The target was an acetyl-CoA hydrolase/transferase C-terminal domain-containing protein.

Target sequence: MPRTHGDTAIHISQIDCMVEVKDRDVHAKPNDRPPTEVEKTIGKLIAENLVDDGATLQLGIGTLPDITLAAMKNHKDLGIHSEAVVDGVIDLIEAGAITGLKKSILPGKIVTSYAYGTKRFYELIDDNPLFHFESSEFTNHHEVIRSNSKMTAINACLEIDLTGQIASESIGDVFYSGFGGQVDFVTASASAYDGQGKAIIVLPSRTSKGKPKIVPMLPQRDIQKIMQTELIGHFQGAGVVTTRGHTHYVVTEYGIANLFGKSVRRRAYELIRLAHPYDREHLEKAAFERFHCMPSQD

Starting minibinder sequence: SKGEVFLLIRRRRRYYKVIVNIDGVIYQLFVRRVGDRVEPLGLIDGRGEPSDDREDLDALARSMGFRDVDEFFELLNEILEAMS

A model of the two together, with the target as the first chain:
Amino acid sequence: MPRTHGDTAIHISQIDCMVEVKDRDVHAKPNDRPPTEVEKTIGKLIAENLVDDGATLQLGIGTLPDITLAAMKNHKDLGIHSEAVVDGVIDLIEAGAITGLKKSILPGKIVTSYAYGTKRFYELIDDNPLFHFESSEFTNHHEVIRSNSKMTAINACLEIDLTGQIASESIGDVFYSGFGGQVDFVTASASAYDGQGKAIIVLPSRTSKGKPKIVPMLPQRDIQKIMQTELIGHFQGAGVVTTRGHTHYVVTEYGIANLFGKSVRRRAYELIRLAHPYDREHLEKAAFERFHCMPSQD
Amino acid sequence: SKGEVFLLIRRRRRYYKVIVNIDGVIYQLFVRRVGDRVEPLGLIDGRGEPSDDREDLDALARSMGFRDVDEFFELLNEILEAMS
């Protein structure tokens, strides 16, 4: 990790090793494609409808959070309180959108535990007083997250089922800080102390290969089983998967749904409307079979 | 020009999370050690899509300049031993 003005010794112990691979011919960068129209639509929906001026942002790893961040260049006085930051924050700082001046915790600073980006990005943040590095025990602490002004967490997921349960790639990343980083931000942002927090789960309705991402029931994957086994041994309560009661906003290219505090019937209704049109009839049938009623607005 | 590759390795209780950073494109590779070998548990590609396919692991290794994933895992195993 680049040197910082925060407590970097604790953050470095959670990343045991950083290695530069040298003396190899790096071939074509995978996924060096421009954003798709689906991805642009999702980013615009979030930036225009869910992110207020003065919001304190957390952004998960992924193309959709990155595109969403890039769509905020005309926002004012955004702040950053996140587990990780990426190259895209520099563009918004230079555009004047990120000032940190409305943050309740460490105003004027970008607060993070990690930075992932190009070598140029690492060089730019080295000895830069705007960046304040803390341990993930601080950044991901529920009381700290909940204390931020207009806390707005934006995370991608692998799938979401009809009850609002989420499979996420970042589950288990922060085992020693309790829940995974995404889980901490999703649960704490939805219940932020100022009542203005938003937890946003973002996904396209289908994968690039045409597989549905809104599904009747979450599939089991080997890595998720291993992560769940480790959590059961150390915690009562929440598993590795975000529980359906903590899911707040869900966004696809087909719209925005707020699931927080809603019945299973209402959640299924909202999620089906976010699904790709080809998937909706299958999901309606699955909802009826699982819940013994048709999904409805009521 | 040659690209830049960084590996950021995070130790967990039963596995390692390897952030593979190829010129700012981030992959998340999950592995464990079994004896003196590295075994893959999963891969999440640069667009956030999961993969269980050996072919995707080999493609990732080749993009970093390795012959295949077995050669990459030999290096990774040496790094993980040094971290033990």

All structures and all changes in binding described here were computed predictions, and none was checked by measurement.

## Variant 1: position 7

The replacement of L to I at position 7 of the binder was predicted to spare affinity for the target. In the binder's first strand, either residue made a backbone hydrogen bond with target V19 and lay against target V21. Backbone pairing needs no particular side chain, which probably explained the tolerance. The starting sequence remained the working design.

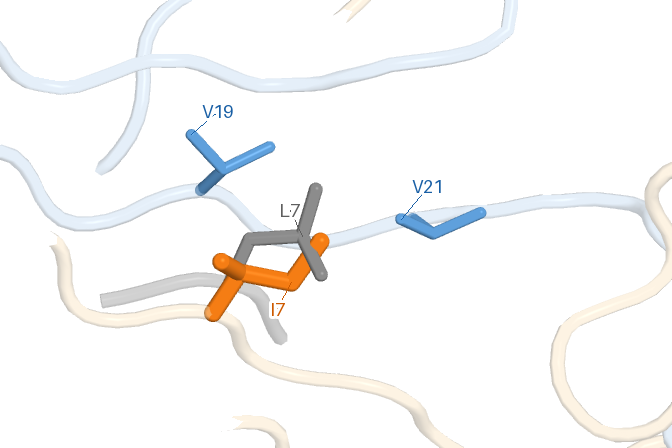
L to I at position 7 beside target V19 and V21, with the old side chain gray, the new one orange and target residues blue. The close-ups each come from a single predicted structure, whose polar contacts are dashed; some don't hold up in repeat predictions, and the text doesn't count them.

## Variant 2: position 63

S to F at position 63 was evaluated for its effect on binding, and the computed call was neutral. In the binder's first helix, S63 had shared a backbone hydrogen bond with target H27. F63 instead rested against target A28, K29 and P30, so new packing may have offset the lost bond. It was not kept.

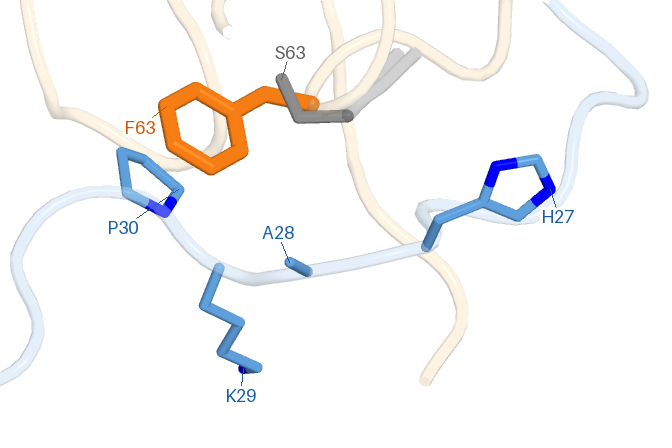
S to F at position 63, with target H27, A28, K29 and P30.

## Variant 3: positions 4 and 46

Against the target, E to S at position 4 with G to P at position 46 made for a better predicted binder. Both sat in loops. Binder E4 had leaned on target K119, which S4 only grazed. Binder P46 kept the glycine's hydrogen bond to target T63 and added a backbone-to-backbone bond with it. Proline restricts a loop far more than glycine and may have held this one in a useful shape, though neither replacement was tested alone. Both entered the working design.

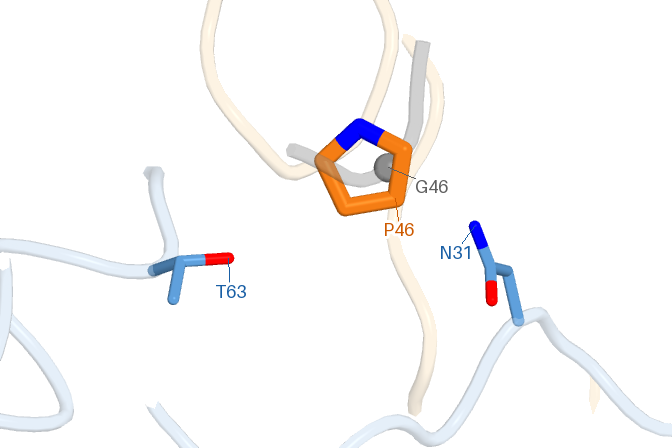
G to P at position 46, with target N31 and T63.

## Variant 4: position 66

F to Y at position 66 yielded a binder expected to grip the target about as firmly as the working design. Either ring in this loop lay against target V21 and R24, and the added hydroxyl found no evident partner. Elsewhere, binder G65 regained a hydrogen bond to target R24, while binder K17 lost its salt bridge to target E169. F66 stayed.

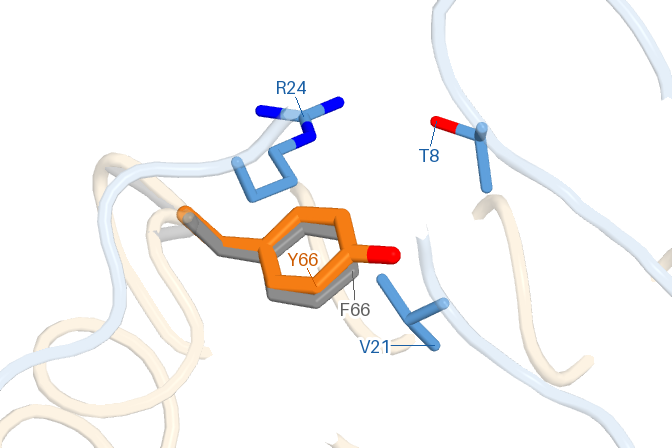
F to Y at position 66, with target T8, V21 and R24.

## Variant 5: positions 11 and 15

The replacements R to N at position 11 and Y to I at position 15 left predicted affinity about the same. Binder R11, in the first strand, had only brushed target D16, and N11 made no lasting contact. In the following loop, Y15 had hydrogen-bonded to target D173 and touched target I223 and M227, whereas I15 met target Y176 and F179. One hydrophobic patch apparently substituted for another. Neither replacement was kept.

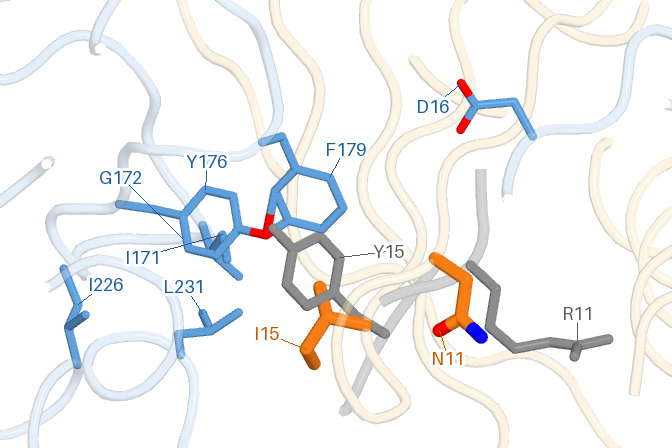
Y to I at position 15 and R to N at position 11, with target residues including D16, Y176 and F179.

## Variant 6: positions 6 and 28

F to L at position 6 and Q to R at position 28 were evaluated together, and the predicted effect on binding was unfavorable. In the first strand, binder F6 had covered target M18, E20 and Y122, and the smaller leucine lost M18. In the third strand, binder R28 kept the glutamine's contact with target I61 and added packing and a salt bridge with target E169. Losing the ring may have outweighed that gain, but a cost from the arginine could not be excluded. Both were dropped.

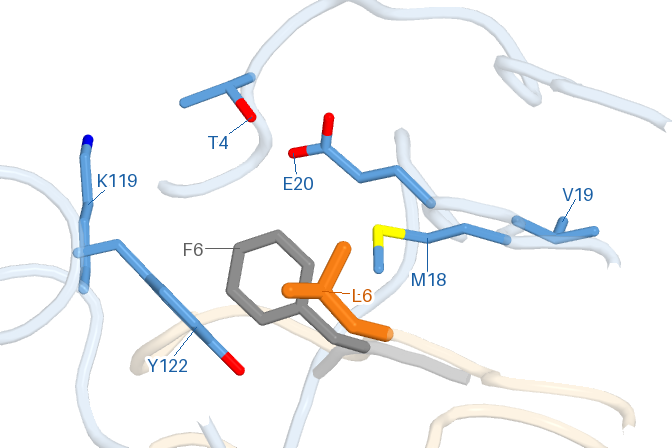
F to L at position 6, with target residues including M18, E20 and Y122.

## Variant 7: positions 8 and 52

L to F at position 8 with D to E at position 52 made for a better binder in the prediction. Binder L8, in the first strand, had touched only target Y116, while F8 also reached target M18 and Y122. An aromatic ring plausibly suited this patch of methionine and tyrosines. Binder loop position 52 remained a negative charge near the like-charged target D222. The contacts pointed toward F8, although this variant did not separate the replacements. Both joined the working design.

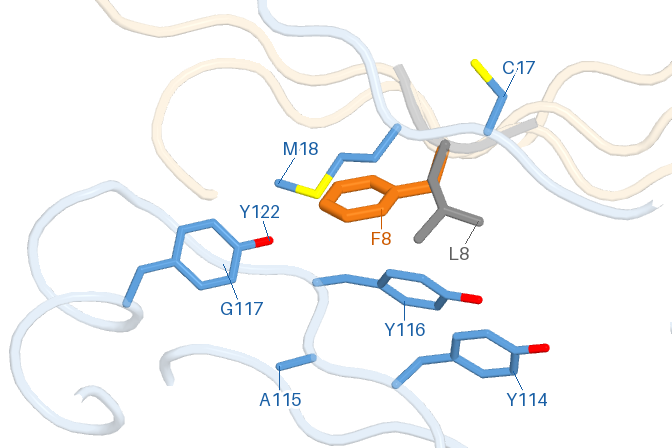
L to F at position 8, with target residues including M18, Y116 and Y122.

## Variant 8: positions 7 and 28

L to F at position 7 with Q to H at position 28 yielded a modelled grip about as firm as the working design's. Binder F7 preserved the backbone bond to target V19 and the contact with target V21. Binder H28, like the glutamine, lay against target I61 and E169. Neither ring found a new partner, and neither was carried forward.

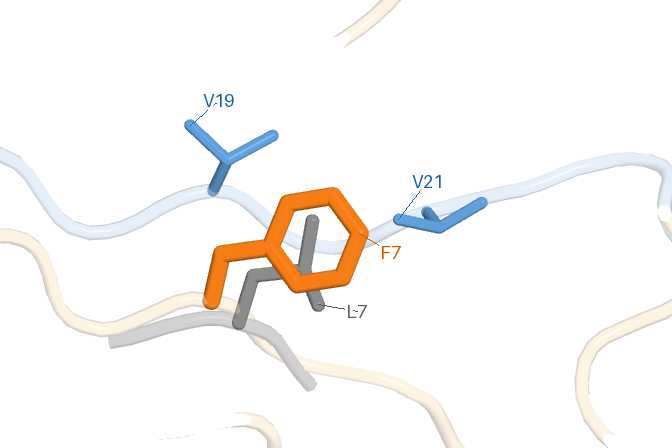
L to F at position 7, with target V19 and V21.

## Variant 9: positions 7 and 8

The replacements L to I at position 7 and F to L at position 8 were predicted to compromise affinity. Binder position 7 kept its contacts with target V19 and V21. Binder L8 still met target M18 and Y116, and picked up target Y114, but lost target Y122. Since I7 alone had been neutral in the starting design, removal of the ring at position 8 was the likelier cause. The working design retained L7 and F8.

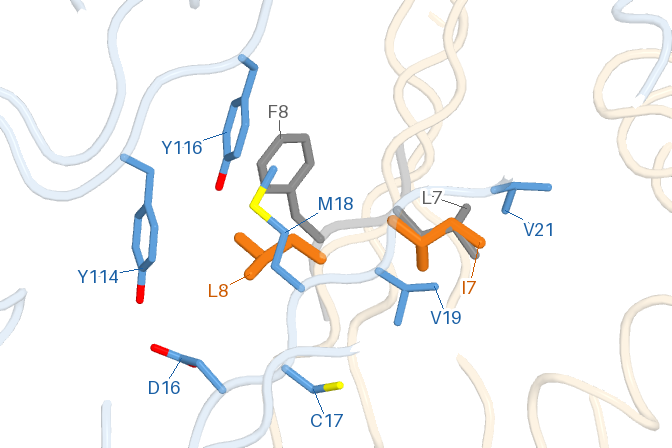
F to L at position 8 and L to I at position 7, with target residues including M18, V19, V21, Y114 and Y116.

## Variant 10: position 5

V to I at position 5 was evaluated, and the computed effect on binding was neutral. Both residues paired the binder's first strand with the backbone of target V21 and nestled against target V21 and V26. The extra carbon reached nothing new, suggesting that valine was already large enough. V5 stayed.

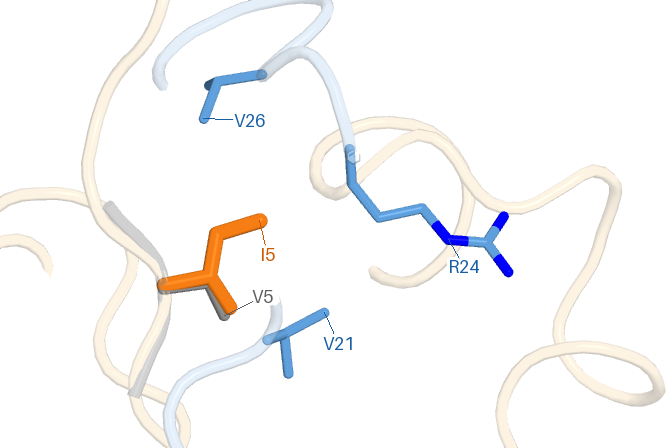
V to I at position 5, with target V21, R24 and V26.

## Variant 11: positions 13 and 78

Against the target, R to K at position 13 with E to A at position 78 made for essentially unchanged predicted binding. Binder loop residue R13 had touched target Y176, whereas K13 lay against target F175 and E230, apparently an even trade. In the binder's second helix, E78 had only skimmed target P2, R3 and T4, so probably little was lost when A78 made no stable contact. Neither was adopted.

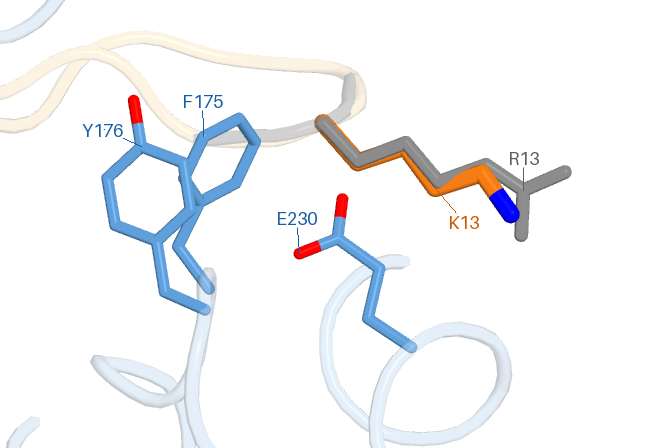
R to K at position 13, with target F175, Y176 and E230.

## Variant 12: positions 63 and 66

S to E at position 63 with F to W at position 66 yielded a binder predicted to hold the target about as firmly as the working design. Binder E63 kept the backbone bond to target H27, touched target A28 and formed a salt bridge with target R33. Binder W66 stayed on target R24 but lost target V21. The gains and the loss may have cancelled, or each may have mattered little. The pair was set aside.

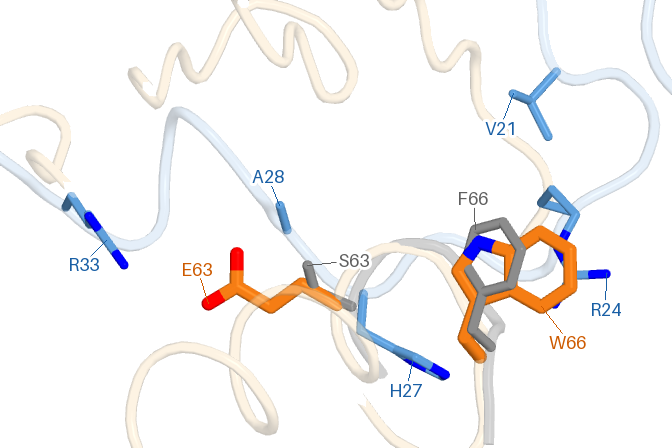
S to E at position 63 and F to W at position 66, with target V21, R24, H27, A28 and R33.

## Variant 13: position 48

The replacement of G to F at position 48 boosted predicted affinity for the target. In the binder's fifth strand, glycine had scarcely reached target L158 and K213. F48 settled against target G62, A156, C157, L158 and E169, and its backbone hydrogen-bonded to target K213. The ring probably filled a largely nonpolar space that glycine, lacking a side chain, had left empty. As the sole replacement, F48 could be credited with the gain, and it entered the working design.

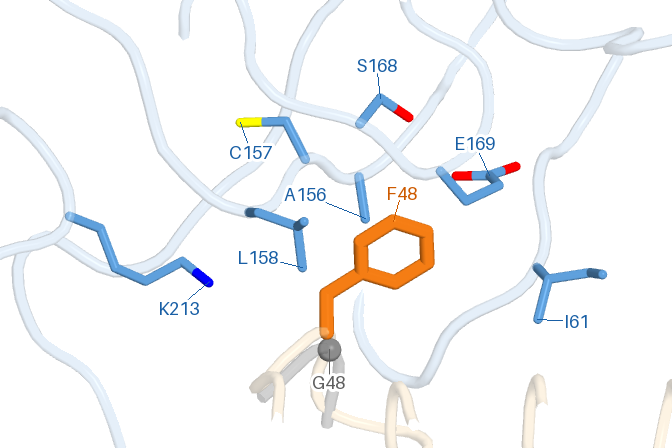
G to F at position 48, with target residues including A156, C157, L158, E169 and K213.

## Variant 14: positions 23 and 49

D to E at position 23 and E to M at position 49 were evaluated together, and the predicted call on binding was neutral. Binder loop position 23 stayed at the fringe, near target T118. In the fifth strand, binder E49 had touched target T207 and S208 and hydrogen-bonded to the latter, while M49 met only target K209. A salt bridge gained between binder R47 and target E39 may have compensated, but the contacts did not settle this. Neither replacement was kept.

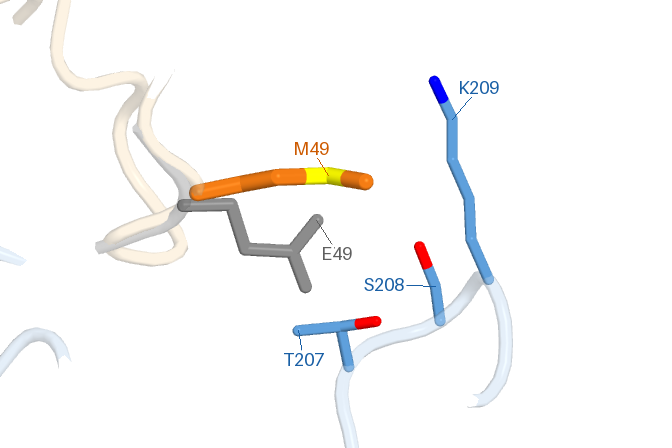
E to M at position 49, with target T207, S208 and K209.

## The resulting design

The best design overall was variant 13: SKGSVFLFIRRRRRYYKVIVNIDGVIYQLFVRRVGDRVEPLGLIDPRFEPSEDREDLDALARSMGFRDVDEFFELLNEILEAMS

It carried E to S at position 4, L to F at position 8, G to P at position 46, G to F at position 48 and D to E at position 52. It was predicted to bind far better than the starting design, and its interface was modelled with confidence.

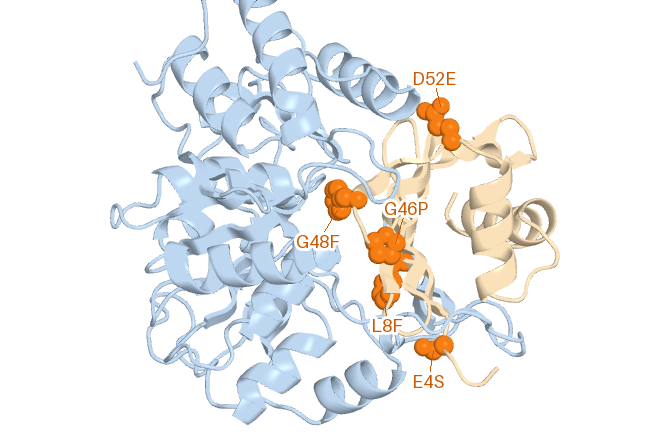
The whole final complex, with the target pale blue, the binder pale orange and side chains that differ from the start as orange spheres.

## What the predictions favored

The predictions favored a binder whose first strand paired, through the backbone at positions 5, 7, 9 and 11, with target V21, V19, C17 and I15. Binder positions 5 and 7 accepted alternative hydrophobic side chains without benefit. At binder positions 6 and 8, phenylalanine against target M18 and Y122 appeared preferable, though that evidence came from paired replacements.

The clearest preference was for phenylalanine over glycine at binder position 48, facing target A156, C157 and L158. Proline at binder position 46, bonded to target T63, was a plausible but unisolated contributor. Binder Y15, F30 and L41 supplied further hydrophobic contact around target I223, although the last two were never varied.

Variants at binder positions 11, 13, 15, 23, 49, 63, 66 and 78 brought no net predicted gain, and a new salt bridge did not guarantee one. The predictions thus favored keeping the backbone pairing and placing aromatic rings on the target's nonpolar patches, while avoiding leucine at binder positions 6 and 8 or an empty space at binder position 48.